# Nanobody substitutions against 3-hydroxylacyl-ACP dehydratase

Target, 3-hydroxylacyl-ACP dehydratase from Pseudomonadota: MCLLDMVELWSKSEIVCRTSSHRFPDNPLRANGALGIGNGIEYAAQAMAVHGALLADQDETPAVGYLTSVRDVHWQRTRLDDISSDLTIRAERISGNNINILYNFAVLAEGATLLTGRASVMLNTENL

Starting nanobody, numbered sequentially along its chain: QVQLVESGGGLVQPGGSLRLSCAASGFISSITATGWYRQAPGKQRELVARFIRGGITDYADSVKGRFTISGDNAKNTVYLQMNSLKPEDTAVYYCNALSLSPTHPYNIERYWGQGTQVTVSS

Structure prediction before any mutation:
Amino acid sequence: MCLLDMVELWSKSEIVCRTSSHRFPDNPLRANGALGIGNGIEYAAQAMAVHGALLADQDETPAVGYLTSVRDVHWQRTRLDDISSDLTIRAERISGNNINILYNFAVLAEGATLLTGRASVMLNTENL
Amino acid sequence: QVQLVESGGGLVQPGGSLRLSCAASGFISSITATGWYRQAPGKQRELVARFIRGGITDYADSVKGRFTISGDNAKNTVYLQMNSLKPEDTAVYYCNALSLSPTHPYNIERYWGQGTQVTVSS
Repeated sequence: MCLLDMVELWSKSEIVCRTSSHRFPDNPLRANGALGIGNGIEYAAQAMAVHGALLADQDETPAVGYLTSVRDVHWQRTRLDDISSDLTIRAERISGNNINILYNFAVLAEGATLLTGRASVMLNTENL
Repeated sequence: QVQLVESGGGLVQPGGSLRLSCAASGFISSITATGWYRQAPGKQRELVARFIRGGITDYADSVKGRFTISGDNAKNTVYLQMNSLKPEDTAVYYCNALSLSPTHPYNIERYWGQGTQVTVSS
């Protein structure tokens, strides 16, 4: 399922997305009727995946990417589903090579930071 | 899976216009971008125009001001209006879609149409 509604902006180093799907009762990430703050990491992961695909516009070889670590996670809330405004999902590339890419990520609402962290994405590039 | 069907190619004189269509079907709710690539004989495939979910558009420098990409969400169709066509626009035009994988949520899959020929000839 695509958790993101739109891409608001992107560059070589950054992507910003917006979403309202945290409010949907049928959101598949809900548990016991609530969408916990930890699911913000899933939103960030999808933003990173979109960012990588947009950057690789001339590379036709599919790369399987997966989240290998999440560090320095800080949050200001315990759940997302009770936020009436849209969420902003920001991901910024810090560093990386052909195998491993490091992002800072943030989930925001109404100008307030709800969740921040750092994530590593590993690209499992199959031999050409 | 996503299927893409192009239409609208053909033969046109320099300065003419064509409108390409790309209709998407299948698992379309995960599409994050749809666009057009082209490949002329002996050349590498290149991005022409891209429509990104939310309305951002992206154009190759060689087509800016002449080509316009747009979407019709109700028909799951993306259009490329090509004006002021030049012989160097002659190529096979391919529709491409970027979609979130249904089986691996951190992956983006690329889907391609079969291509439609555009020939600009004096």

All structures and binding outcomes here were computed, and none was tested experimentally.

## p.Arg110Leu

Predicted affinity decreased with this CDR3 substitution. Arg110 had hydrogen-bonded to the backbone of target Ala53, whereas leucine, which has no side-chain donor, packed against target Pro62. That contact, and one gained between binder Leu100 and target Gln46, apparently did not compensate.

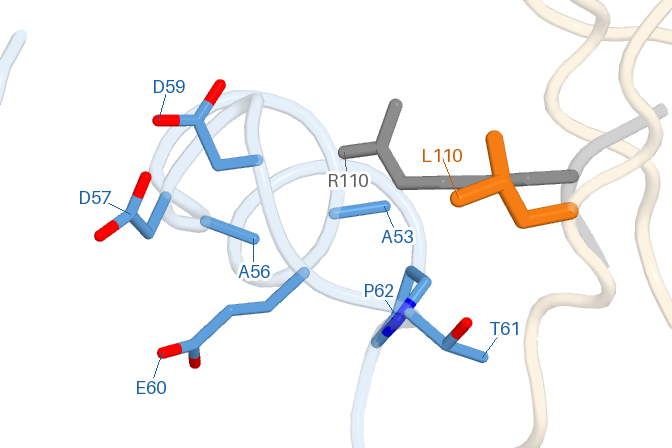
p.Arg110Leu near target Ala53, Glu60 and Pro62, with the old side chain gray, the new one orange and target residues blue. Throughout, dashed lines are the polar contacts of just the one model drawn; the discussion ignores those that don't recur across predictions.

## p.Gly54Asp/p.His104Asn

This mutant was expected to reduce affinity sharply. In the parent sequence, Gly54 in CDR2 had grazed target Met6, and His104 in CDR3 had lightly touched target Val64, Gly65 and Tyr66. The mutant yielded no reliable binding pose, and the two effects could not be separated.

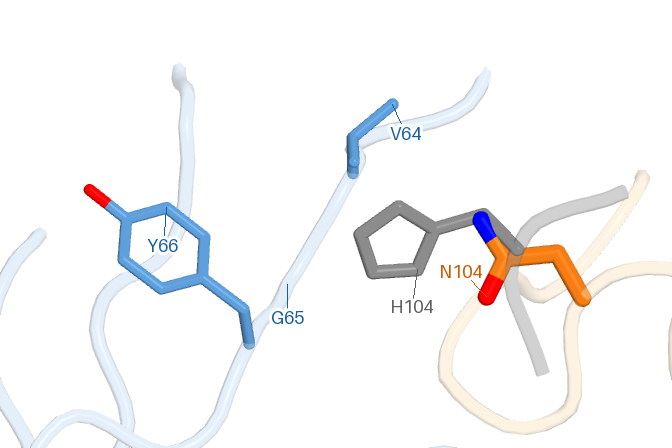
p.His104Asn beside target Val64, Gly65 and Tyr66.

## p.Gly54Lys

Lysine at position 54 caused a large decrease in predicted affinity. The complex could no longer be modelled with confidence, so replacing this glycine was disruptive by itself, despite its marginal contact with target Met6.

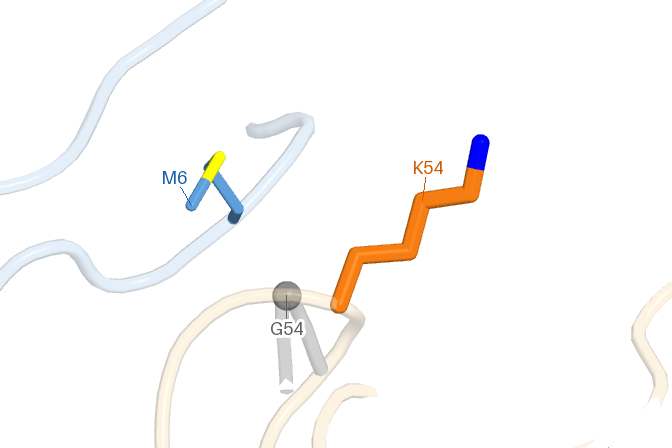
p.Gly54Lys beside target Met6.

## p.Gly54Ile

Predicted affinity also fell steeply with isoleucine, again without a dependable pose. Acidic, basic and hydrophobic replacements had now fared alike, though the first was not tested alone. The spot near target Met6 may lack room for a side chain, or CDR2 may need a backbone conformation that favors glycine.

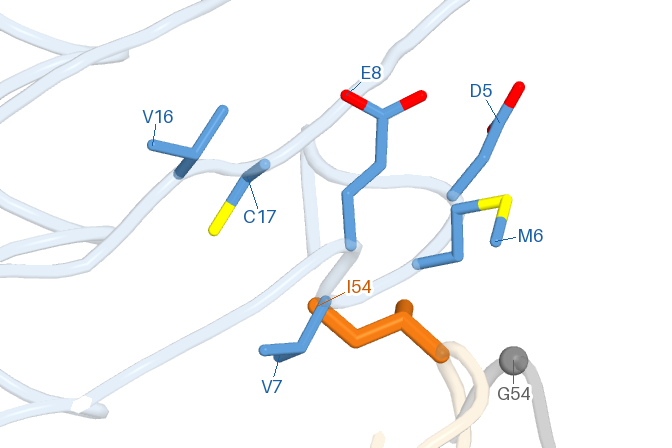
p.Gly54Ile laid onto the earlier design's pose, near target Asp5 through Glu8, Val16 and Cys17.

## p.Ile52Trp

Tryptophan at this CDR2 position was expected to reduce affinity. Ile52 had packed against target Val7, Trp10 and Leu54, and the larger ring traded Trp10 for Val50. Binder Arg53 lost its hydrogen bond to the target Asp5 backbone, and binder Arg50 lost contact with target Leu54. Despite gains elsewhere, including a salt bridge from binder Arg45 to target Asp59, the bulk seemed to unsettle the fit.

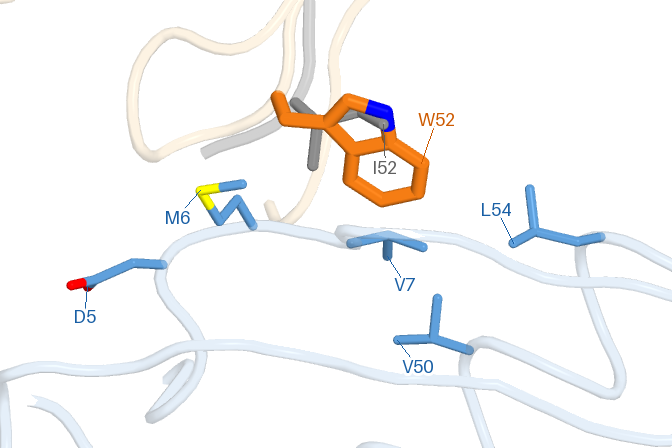
p.Ile52Trp near target Val7, Val50 and Leu54, with the old binder laid onto the new pose.

## p.Ile52Lys/p.Arg110Leu

Together, these substitutions greatly decreased predicted affinity and left no credible pose. Leu110 alone had been less damaging, which implicated Lys52 or the combination. A charged amine would probably be poorly accommodated among the hydrophobic target residues that Ile52 had contacted.

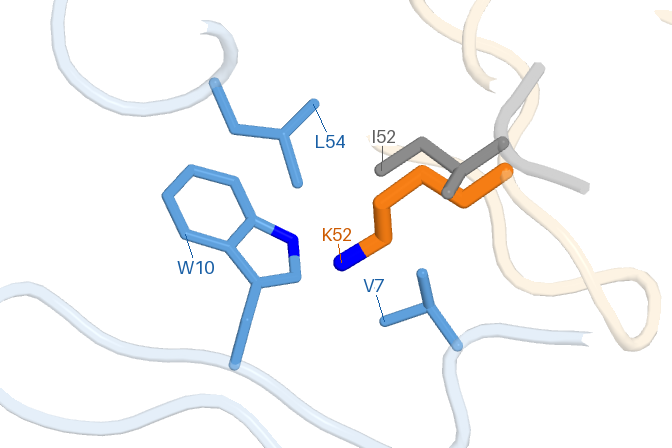
p.Ile52Lys laid onto the earlier design's pose, beside target Val7, Trp10 and Leu54.

## p.Ile56Leu

This CDR2 substitution was expected to enhance affinity, and the mutant became the parent sequence. Like isoleucine, leucine packed along target strand residues Val7, Glu8 and Leu9. Binder Arg53 gained a hydrogen bond to the target Leu4 backbone, while binder Tyr106 stopped packing on target Glu42. Leucine's different branching may have let CDR2 settle more closely.

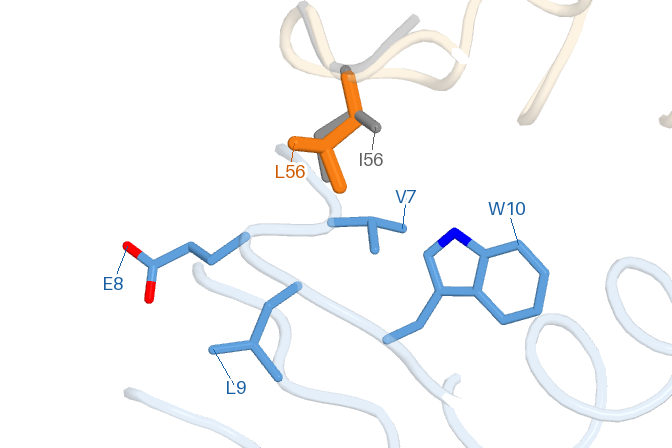
p.Ile56Leu against target Val7, Glu8, Leu9 and Trp10.

## p.Leu100Phe/p.Tyr106Phe

Predicted affinity increased with this CDR3 pair, and both substitutions joined Leu56 in the parent sequence. Phe100 kept leucine's contacts with target Cys2 and Gln46 and also reached Ala49 and Val50, plausibly covering more nonpolar helix surface. Tyr106 had packed on target Ala45, Tyr66 and Leu67, whereas Phe106 lay against Ala45 and Gln46. The backbone of binder Pro105 also gained a hydrogen bond to target Gln46. This mutant alone could not apportion the benefit.

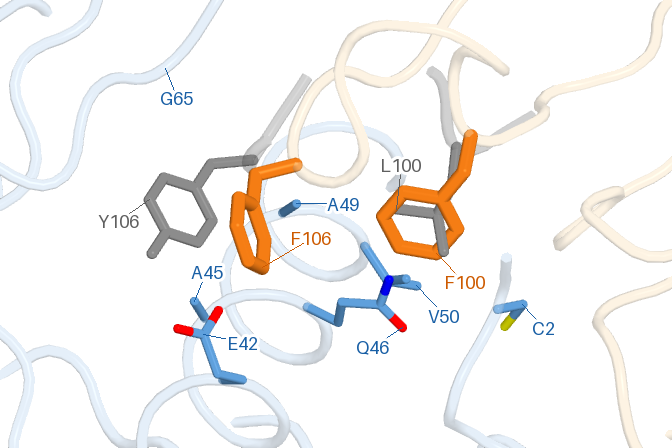
p.Leu100Phe and p.Tyr106Phe near target Cys2, Glu42, Ala45, Gln46, Ala49 and Val50.

## p.Arg53Glu

Reversing this CDR2 charge was expected to reduce affinity substantially. Arg53 had packed on target Cys2 and Asp5 and hydrogen-bonded to the backbone of Leu4 and Asp5. Glutamate retained only the main-chain hydrogen bond with target Val7, and binder Pro105 lost its bond to target Gln46. A carboxylate cannot donate hydrogen bonds to backbone carbonyls and may also have been repelled by Asp5.

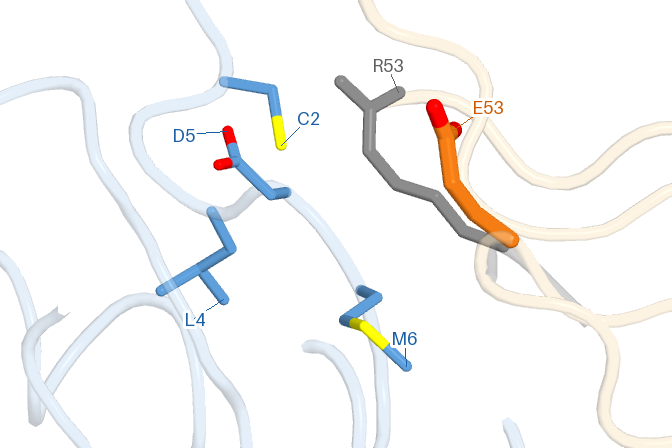
p.Arg53Glu beside target Cys2, Leu4, Asp5 and Met6.

## p.Ile52Pro

A large drop in predicted affinity followed this substitution. Proline still touched target Val7 and Leu54 but, like tryptophan earlier, missed Trp10. Binder Arg53 also lost target Cys2, and binder Leu56 lost target Val7 and Glu8, suggesting that the short, rigid ring distorted CDR2.

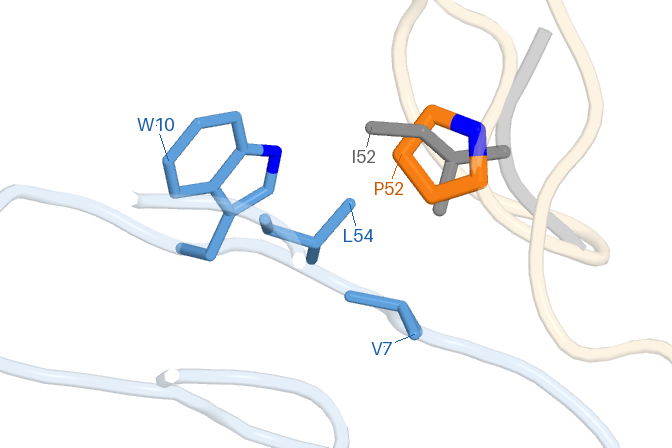
p.Ile52Pro beside target Val7, Trp10 and Leu54.

## p.Arg53Glu/p.Phe106Ile

Predicted affinity decreased markedly for this mutant. Glu53 again kept only the main-chain bond with target Val7, while Ile106 retained target Ala45 but lost Gln46. Binder Trp112 picked up a contact with target Asp59. Since Glu53 alone had caused a large decrease, little could be concluded about Ile106.

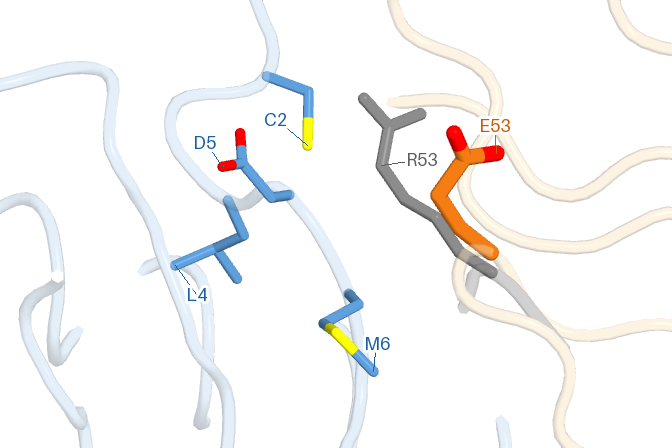
p.Arg53Glu in the double mutant, near target Cys2, Leu4, Asp5 and Met6.

## p.Leu56Ala

Shortening this side chain was expected to reduce affinity. Where leucine had covered target Val7, Glu8 and Leu9, alanine merely brushed Val7, and binder Arg53 lost its bond to the target Asp5 backbone. New contacts, including binder Arg50 against target Trp10, seemingly could not replace the packing along the strand.

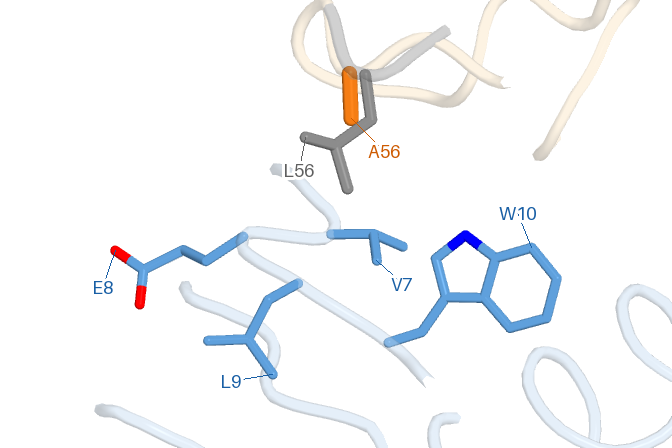
p.Leu56Ala beside target Val7, Glu8, Leu9 and Trp10.

## p.Thr32Trp/p.Arg53His

This pair lowered predicted affinity considerably. In CDR1, Trp32 extended threonine's contact with target Val50 to Ala53 and Leu54. His53, however, lost arginine's hydrogen bonds and only skimmed target Asp5, Met6 and Val7. Binder Ile52, Leu98 and Pro105 also lost their respective contacts with target Trp10, Ala53 and Gln46. Histidine's shorter reach, crowding by tryptophan, or both could have been responsible.

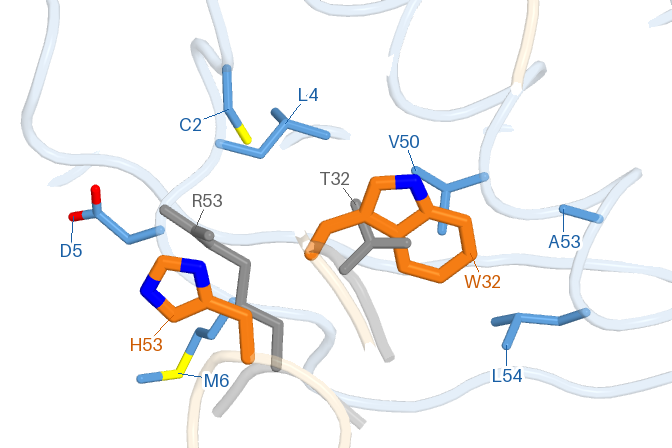
p.Thr32Trp and p.Arg53His near target Cys2, Leu4, Asp5, Met6, Val50, Ala53 and Leu54.

## p.Thr32Val

Valine at position 32 was expected to enhance affinity and was carried into the parent sequence. It packed on target Val50 just as threonine had, so the contacts did not explain the gain. Exchanging a hydroxyl for a methyl group probably suited this nonpolar neighbor without adding bulk.

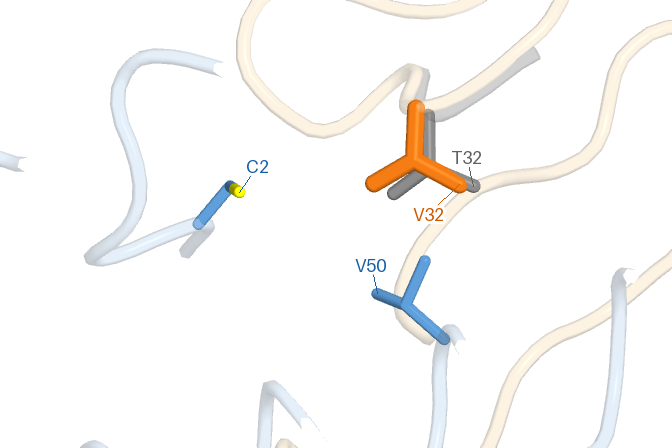
p.Thr32Val beside target Cys2 and Val50.

## p.Phe106Ser

Predicted affinity was essentially unchanged, and the parent sequence was kept. Serine gave up phenylalanine's packing on target Glu42, Ala45 and Gln46 but hydrogen-bonded to Glu42, while binder Leu56 lost contact with target Glu8. The polar bond may have offset the lost packing.

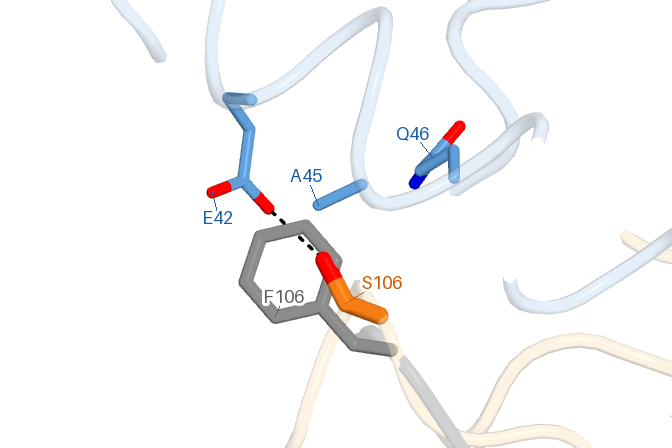
p.Phe106Ser beside target Glu42, Ala45 and Gln46.

## p.Phe106Tyr

Restoring tyrosine made little difference to predicted affinity, so Phe106 stayed. The ring still packed on target Ala45 and Gln46, and a hydrogen bond replaced the packing on Glu42. This near equivalence suggested that Phe100 had supplied most of the earlier CDR3 gain, although binder position 32 had changed in between.

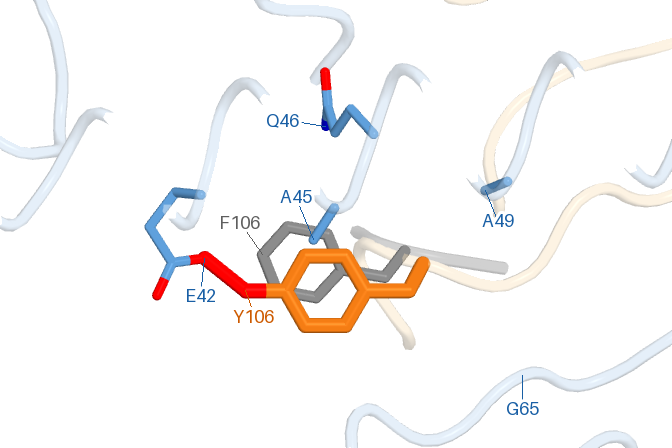
p.Phe106Tyr near target Glu42, Ala45, Gln46, Ala49 and Gly65.

## Final design and the target's preferences

The best design carried p.Thr32Val/p.Ile56Leu/p.Leu100Phe/p.Tyr106Phe. Its interface was modelled with confidence, and its predicted affinity was far higher than that of the starting nanobody.

Final sequence: QVQLVESGGGLVQPGGSLRLSCAASGFISSIVATGWYRQAPGKQRELVARFIRGGLTDYADSVKGRFTISGDNAKNTVYLQMNSLKPEDTAVYYCNALSFSPTHPFNIERYWGQGTQVTVSS

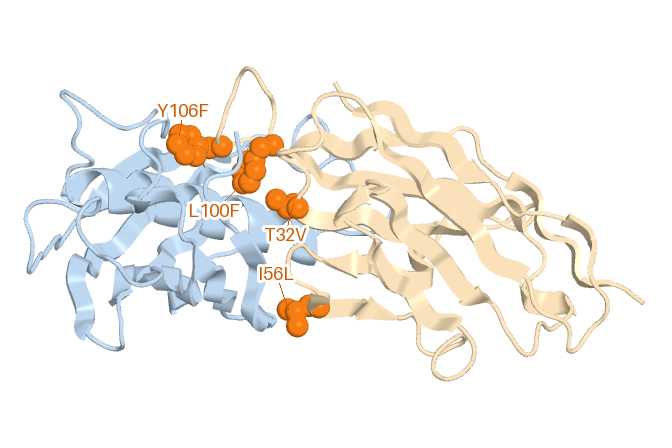
The whole final complex, with the target pale blue, the binder pale orange and side chains that differ from the start as orange spheres.

Along the target's N-terminal loop and strand, the predictions favored a tightly specified CDR2. Binder Arg53 supplied a long hydrogen-bond donor for the backbone of target Leu4 and Asp5. Binder Ile52 offered a medium-sized aliphatic group to target Val7, Trp10 and Leu54, and binder Leu56 covered target Val7 through Leu9. Binder position 54 was best left as glycine.

On the target helix around Ala49, Val50 and Ala53, the predictions favored nonpolar binder residues: a compact Val32 and an aromatic Phe100, alongside the unvaried Leu98 and Ile108. Binder position 106 tolerated phenylalanine, tyrosine or serine. Arginine was preferred to leucine at binder position 110, where it hydrogen-bonded to the target backbone, at Glu60 in the final model.

The predictions argued against adding a side chain at binder position 54, placing tryptophan, proline or probably a charge at 52, shortening 56 to alanine, or giving up the arginine at 53.